# Reviewing a nanobody interface on an Aurantimonas toxin

The nanobody covers a patch of a toxin from Aurantimonas sp. 22II-16-19i that spans the N-terminus, a helix, the loop after it and neighbouring strands. The surface mixes aliphatic and aromatic side chains with charged ones.

Target sequence: MKIAWSDEKDAILKQQYGFGFDRVVVALSAERLLDERAHPNRVRYPHQYQWIVEIDGYAWVVPFVRRADGVFFKTMYPSRKATKHYLESRK

Starting nanobody: QVQLVESGGGLVQAGGSLRLSCAASGSISSVLFMGWYRQAPGKQRELVAAILDDGNTNYADSVKGRFTISRDNAKNTVYLQMNSLKPGDTAVYYCNLLSLEGVRPRRYWGQGTQVTVSS

A model of the two together, with the target as the first chain:
């Protein structure tokens, strides 16, 4: 099973956020997976799913597709809505 | 179903070494990574080391340079070489496996093996 991503997309994310997809792998290994769900637009994205991970106290949405030998991360973005829902729900 | 069988724990003097082993068996369809966690009495469980299927590794800062994780790709077996052990390394060490069953991550744990480092 492989976790993979586009090197070009990873470089864009590093420029935009200061880190890239390897931080998702760190979060998974550190028990920071908060949820998994199907992409909300199943008609347009019938094969995409999302992992919600905690990175530095904030929730990140990681869209991916399942492949025969692993997963392929499409992108990642921080989500205020997911942060409120998964990390601030006690408040 | 996945089963994890750990071995190699024990009592060792400070400065010594131990090697832990963990073999995975059962219905293993899609291993994302394997690794080691530890828990000392009264503390939260913490990551020690993890290795992905492609060989990339992740270590806790407290063990970098002293511990080495490795994997036998053919056997779904992971090893933790622990050198220069300190009393603060005393804990129960748990093998961990993360698999992807469909699109759902499933985490499996071993029974734990005690490591005790005496001064």
């Amino acid at each position: 099973m492989k976790i993979a991503w586009s090197d070009e997309k990873d470089a864009i994310l590093k420029q935009q956020y200061g880190f890239g997809f390897d931080r998702v792998v760190v979060a998974l290994s550190a028990e920071r997976l908060l949820d998994e769900r199907a992409h909300p637009n199943r008609v347009r994205y019938p094969h995409q799913y999302q992992w919600i991970v905690e990175i530095d106290g904030y929730a990140w949405v990681v869209p991916f597709v399942r492949r025969a030998d692993g997963v392929f991360f499409k992108t990642m973005y921080p989500s205020r809505k997911a942060t409120k829902h998964y990390l601030e729900s006690r408040k | 179903q996945v089963q994890l069988v750990e071995s190699g724990g024990g009592l060792v003097q400070a400065g010594g070494s131990l090697r832990l082993s963990c073999a995975a068996s059962g219905s293993i369809s899609s291993v994302l990574f394997m690794g080691w966690y530890r828990q000392a009495p009264g503390k939260q469980r913490e990551l020690v080391a993890a290795i992905l299927d492609d060989g990339n590794t992740n270590y806790a800062d407290s063990v970098k340079g002293r511990f080495t994780i490795s994997r036998d790709n053919a056997k779904n077996t992971v090893y933790l070489q622990m050198n220069s052990l300190k009393p603060g390394d005393t804990a129960v060490y748990y093998c961990n496996l993360l698999s992807l069953e469909g699109v759902r991550p499933r985490r499996y744990w071993g029974q734990g093996t005690q490591v005790t480092v005496s001064s």

Nothing here comes from an assay: the structures and all effects on binding are computed. Each step makes substitutions in the template, the best design so far, and is compared with it. Numbering is sequential along each chain, not an antibody scheme.

## Step 1: S30P

S30P leaves predicted affinity about unchanged, so the template stays. In CDR1, Ser30 lies against target Met1 and hydrogen-bonds to target Arg66. Proline has no hydroxyl, which hints that this bond is dispensable, although the variant's pose is uncertain.

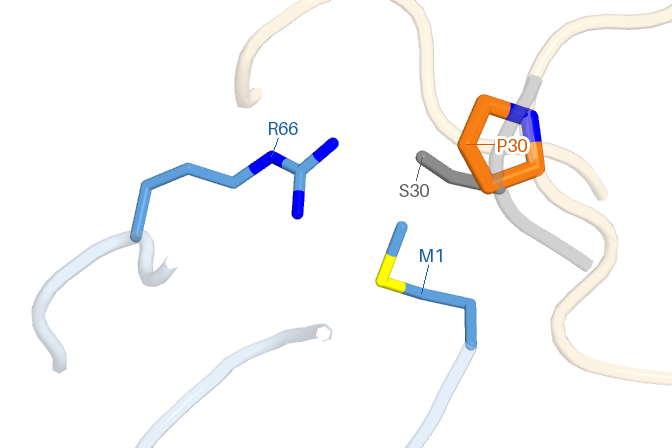
S30P beside target Met1 and Arg66, with the old side chain gray, the new one orange and target residues blue. Dashes in these pictures mark polar contacts in a single prediction; the text counts only contacts that most of the models share.

## Step 2: N58Y/E101W

N58Y/E101W is predicted to bind worse and is dropped. CDR2's Asn58 hydrogen-bonds to target Ser29, while CDR3's Glu101 has no stable contact. Either new ring might crowd the interface, but the variant cannot be placed reliably.

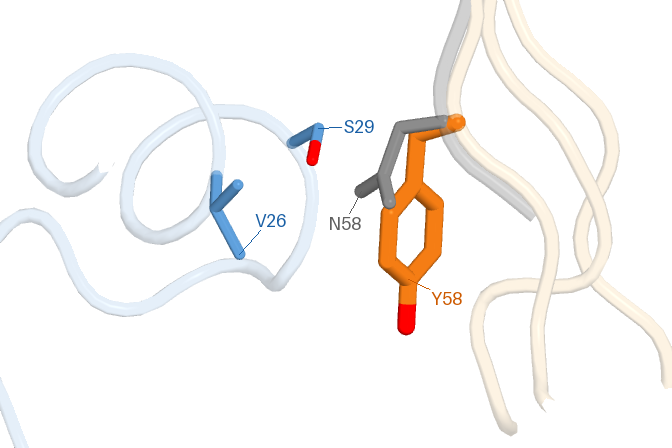
N58Y overlaid on the template's pose, with target Val26 and Ser29.

## Step 3: V103E

With V103E, the modelled interface deteriorates, and the template stands. CDR3's Val103 rests on target Tyr49 and Phe64, its backbone bonding to target Trp51. The new pose is unclear, but a carboxylate probably suits this aromatic surface poorly.

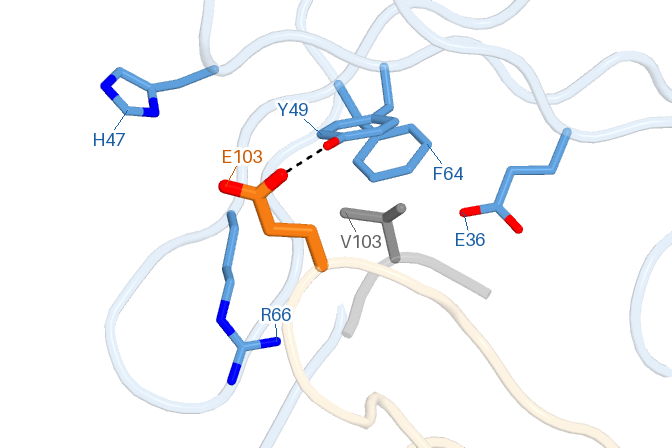
V103E among target Glu36, His47, Tyr49, Phe64 and Arg66.

## Step 4: S30P/F33W

The predicted effect of S30P/F33W is negative, and the pair is discarded. CDR1's Phe33 sits against target Ser29. Since S30P alone is neutral, suspicion falls on tryptophan, perhaps too bulky beside the helix, though no dependable pose confirms this.

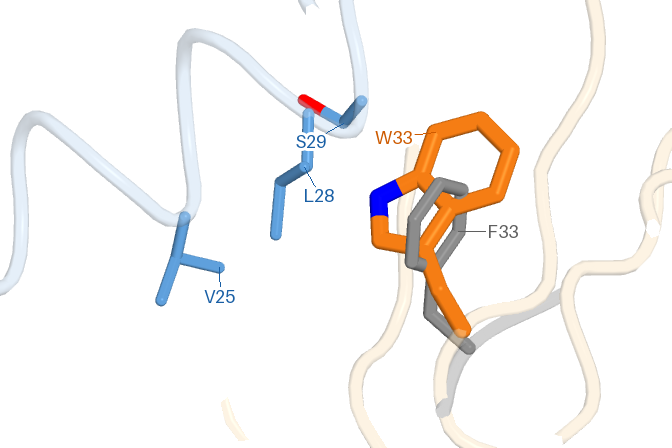
F33W overlaid on the template's pose, with target Val25, Leu28 and Ser29.

## Step 5: F33Y/G102L

Predicted affinity falls with F33Y/G102L, which is not kept. Tyrosine adds a hydroxyl to the ring facing target Ser29. Leucine replaces CDR3's Gly102, whose backbone bonds to target Arg66, and may restrict the loop. With the pose unresolved, either could be responsible.

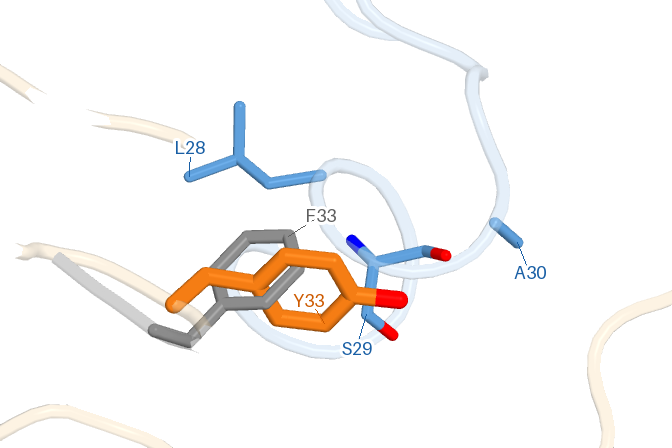
F33Y overlaid on the template's pose, with target Leu28, Ser29 and Ala30.

## Step 6: L32D

L32D is predicted to destabilize the complex and is set aside. CDR1's Leu32 nestles against target Met1 and Ile3. Aspartate's placement is uncertain, but it likely trades hydrophobic packing for a charge that is costly to bury.

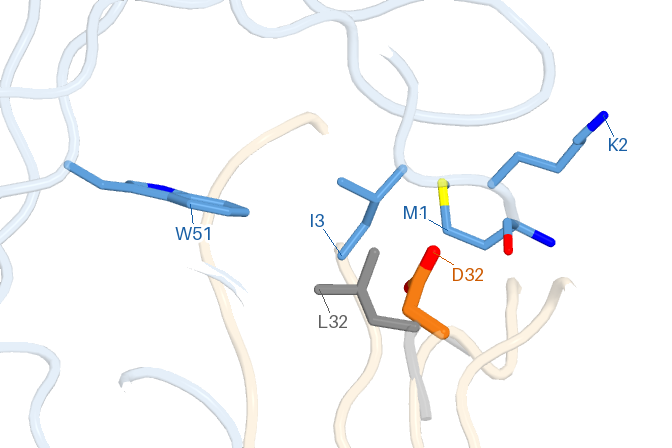
L32D overlaid on the template's pose, with target Met1, Lys2, Ile3 and Trp51.

## Step 7: L32W/D53Y

L32W/D53Y is predicted to bind worse, leaving the template in place. Binder Leu32 and CDR2's Asp53 both touch target Met1, and Asp53 also hydrogen-bonds to its backbone. Large rings may not fit around the N-terminus, though the model offers no trustworthy pose.

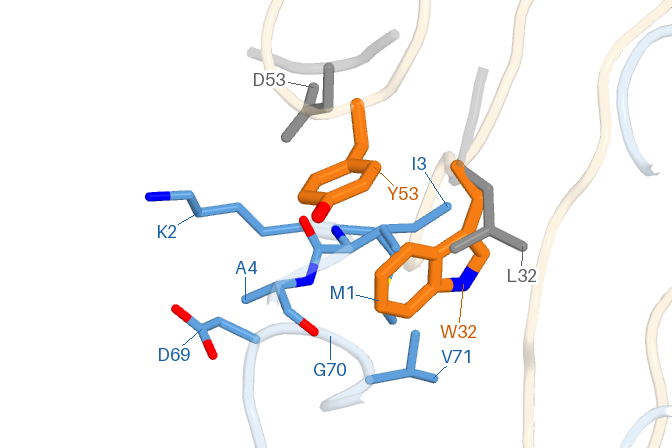
L32W/D53Y overlaid on the template's pose, with target Met1 to Ala4 and Asp69 to Val71.

## Step 8: S30G

With S30G, predicted affinity rises, and the variant becomes the template. Binder Gly30 gives up serine's bond to target Arg66 and only grazes target Met1. The contacts do not explain the gain; glycine may let CDR1 adopt a more comfortable backbone shape.

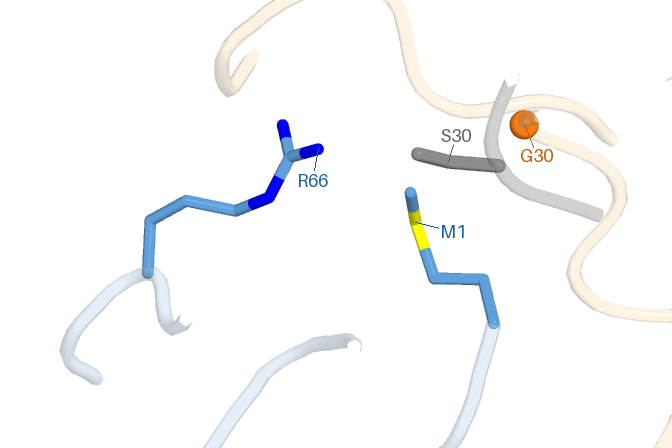
S30G beside target Met1 and Arg66.

## Step 9: A50K/D53L

The modelled interface deteriorates sharply with A50K/D53L, so neither substitution is kept. CDR2's Ala50 just brushes target Ser29, where a long, charged lysine may lack room. Leucine cannot reproduce binder Asp53's side-chain bond to the target Met1 backbone. No reliable pose separates these explanations.

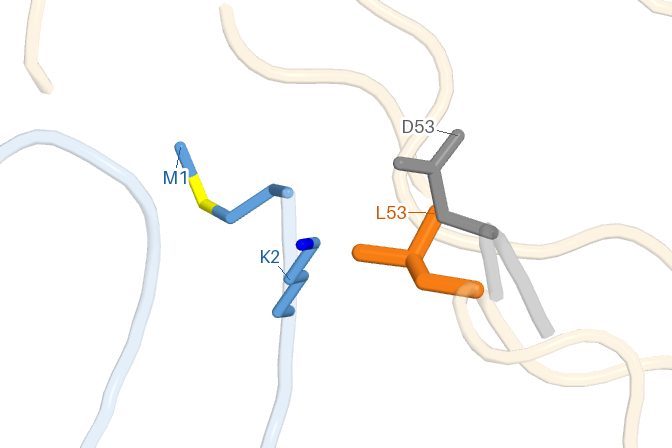
D53L overlaid on the template's pose, with target Met1 and Lys2.

## Step 10: R104Y/R107K

R104Y/R107K is predicted to bind far worse and is dropped. In CDR3, Arg104 forms a salt bridge with target Glu36, while Arg107 bonds to the target Leu28 backbone and lies against target Glu31. Tyrosine removes a charge, and lysine lacks arginine's spread of hydrogen-bond donors. Either could matter, and the new pose is uncertain.

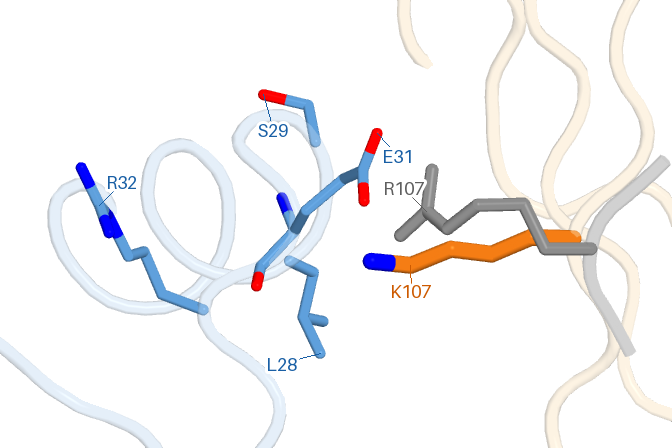
R107K near target Leu28, Ser29, Glu31 and Arg32.

## Step 11: F33I/N56M

F33I/N56M is predicted to stabilize the complex, and both substitutions enter the template. Binder Ile33 keeps phenylalanine's contact with target Leu28 but leaves target Ser29. In CDR2, Met56 reaches target Val25, where asparagine had no lasting partner. Binder Val31 also gains a backbone-to-backbone bond with target Met1. Aliphatic side chains plausibly suit this helix face, but the step cannot divide the credit.

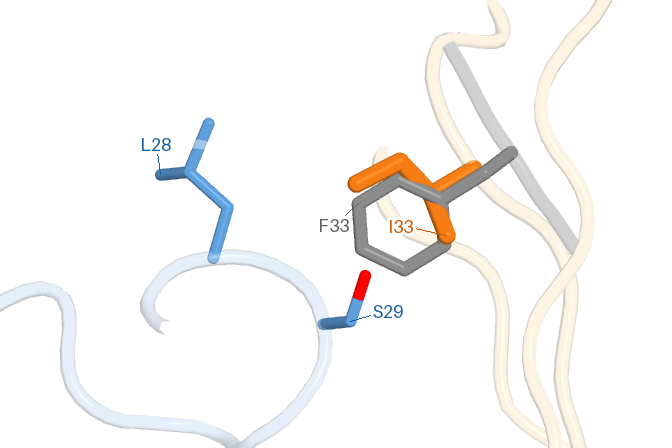
F33I beside target Leu28 and Ser29.

## Step 12: P105L

The modelled interface improves with P105L, which is carried forward. CDR3's Pro105 rests on target Leu33 and Glu36. Leucine covers target Leu33 and Trp51, and its backbone hydrogen-bonds to target Glu36, plausibly using the amide hydrogen that proline lacks. These gains apparently outweigh binder Ile33's lost contact with target Leu28, and binder Leu100 and Val103 losing theirs with target Trp51.

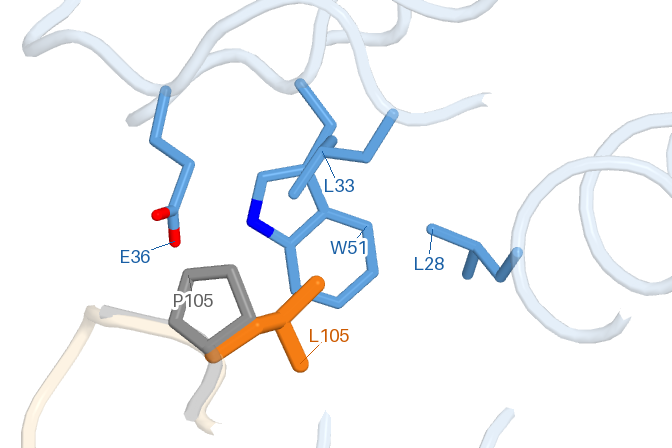
P105L among target Leu28, Leu33, Glu36 and Trp51.

## Step 13: V31I

The predicted effect of V31I is neutral, and valine stays. Both residues make the same backbone bond from CDR1 to target Met1, so the extra methyl group seems to have nothing to do.

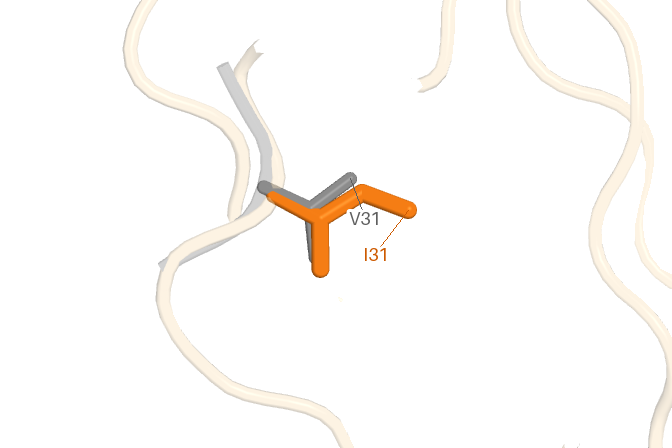
V31I, with no target residue near enough to be drawn.

## Step 14: L52T/E101I

L52T/E101I is predicted to bind better and becomes the template. CDR2's Leu52 contacts target Ile3 and Val25, whereas threonine only skims Val25. Binder Ile101 lightly touches target Arg66, where glutamate had no steady partner. Meanwhile, binder Asp53 settles against target Lys2, and binder Met56 against target Val25. The benefit may come from this repacking, and neither substitution can claim it alone.

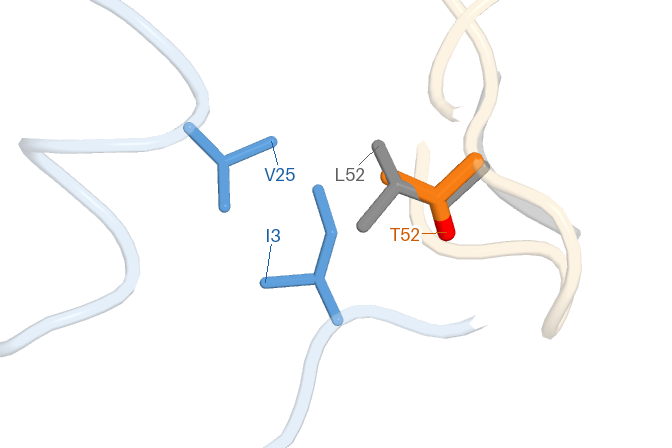
L52T beside target Ile3 and Val25.

## Step 15: D54V/L105F

Predicted affinity falls steeply with D54V/L105F, and the template stands. In CDR2, Val54 grazes target Lys2, where aspartate had no stable contact, and binder Asp53 loses its packing there. Binder Phe105 retains leucine's contacts and adds target Leu28. The contacts hardly account for so large a loss; a strained ring or a disturbed CDR2 turn might.

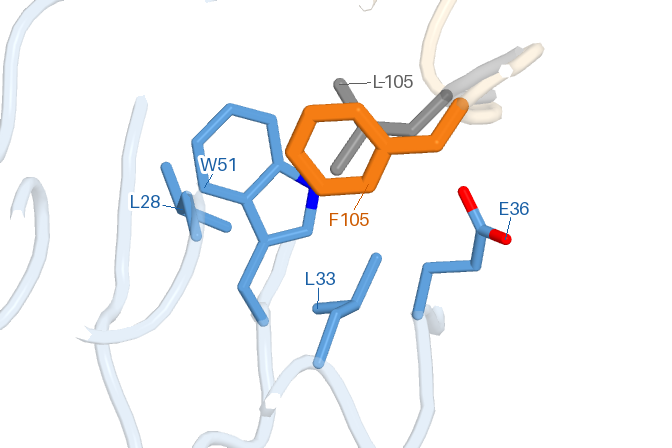
L105F among target Leu28, Leu33, Glu36 and Trp51.

## Step 16: G30D/D54S

G30D/D54S is predicted to bind about as well as the template and is not adopted. Binder Asp30 forms a salt bridge with target Arg66 and touches target Asp69, while binder Ser54 meets target Met1. However, binder Val31, Leu32 and Leu100 lose their Met1 contacts, as binder Leu32 and Asp53 make new ones with target Lys2. Gains and losses appear to cancel.

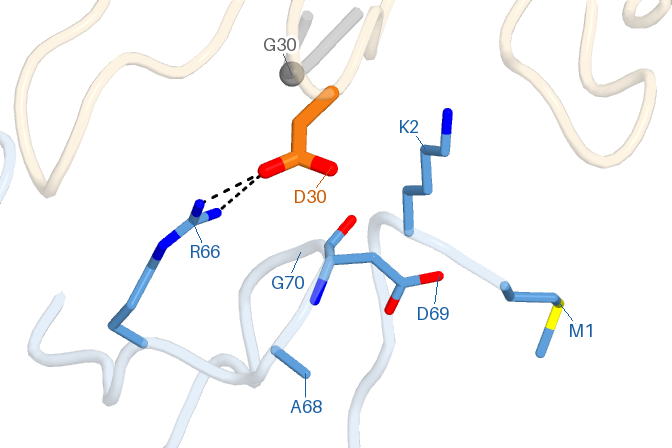
G30D with target Met1, Lys2, Arg66, Ala68, Asp69 and Gly70.

## Step 17: I33L/L105M

The predicted effect of I33L/L105M is negative, so both are discarded. Binder Ile33 now rests on target Ile3, and leucine exchanges that contact for target Leu28. Binder Met105 keeps leucine's contacts and adds packing on target Leu28 and Glu36, while binder Asp53 leaves target Lys2. Losing the Ile3 contact or methionine's flexibility could each explain the result.

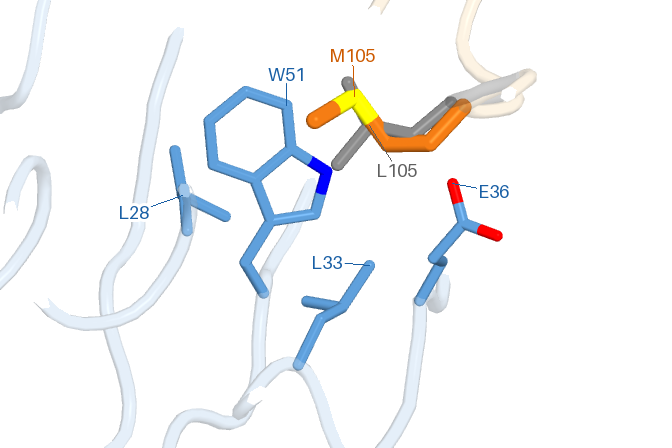
L105M among target Leu28, Leu33, Glu36 and Trp51.

## Step 18: I33F

I33F is predicted to destabilize the complex, and isoleucine stays. The restored ring leaves target Ile3 for target Leu28 and Ser29. Binder Asp53 again loses target Lys2, though it bonds to the target Met1 backbone. This lone substitution shows that isoleucine is preferred to phenylalanine in this template, possibly because its compact, branched shape fits against target Ile3.

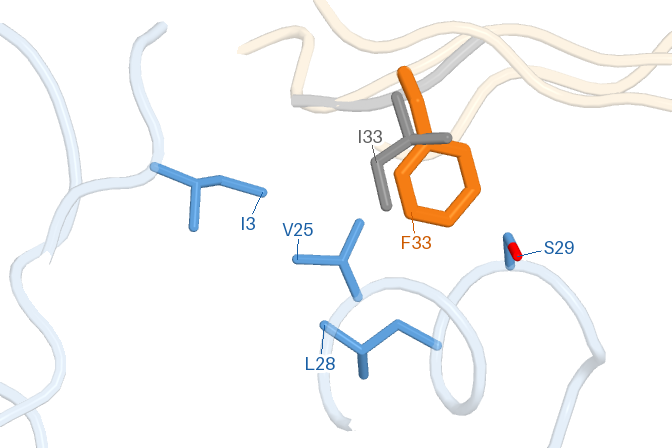
I33F among target Ile3, Val25, Leu28 and Ser29.

## The resulting design

The best design is the template from step 14, carrying S30G/F33I/L52T/N56M/E101I/P105L. It is predicted to bind far better than the starting nanobody, and its interface is modelled with confidence.

Final nanobody: QVQLVESGGGLVQAGGSLRLSCAASGSISGVLIMGWYRQAPGKQRELVAAITDDGMTNYADSVKGRFTISRDNAKNTVYLQMNSLKPGDTAVYYCNLLSLIGVRLRRYWGQGTQVTVSS

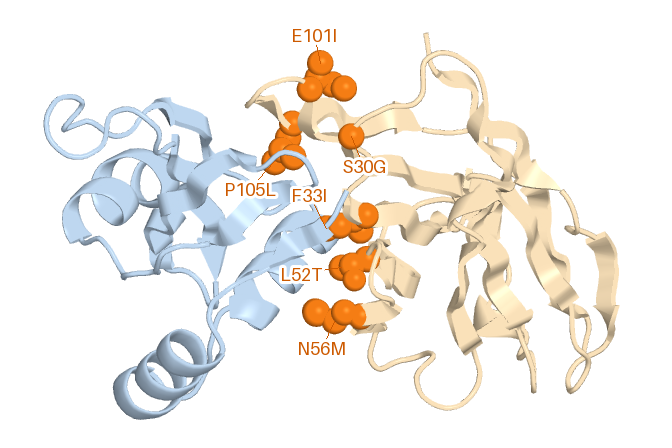
The final complex, with the target pale blue, the binder pale orange and side chains that differ from the start as orange spheres.

## What this target wants

The predictions favor aliphatic side chains on the hydrophobic patches: binder Leu32 and Ile33 at the target's N-terminus, Val103 on target Tyr49, and Leu105 on target Leu33 and Trp51. Glycine is favored at binder position 30. Binder Met56 on the helix, Thr52 and Ile101 belong to favorable pairs, without individual evidence.

The modelled polar anchors look worth preserving. Binder Arg104 pairs with target Glu36, framework Arg45 with target Glu31, and binder Arg107 and framework Tyr37 bond to the backbone of target Leu28 and Ser29, respectively. The framework residues are never varied. Backbone bonds also join binder Val31 to target Met1, binder Gly102 to target Arg66, and binder Leu105 to target Glu36.

The predictions argue against acidic residues at binder positions 32 and 103, aromatic rings at 33 and proline at 105. Paired substitutions also counsel caution with bulk at binder positions 50, 53, 58 and 102, and with replacing the CDR3 arginines. Throughout, fit appears to matter more than simply adding contacts.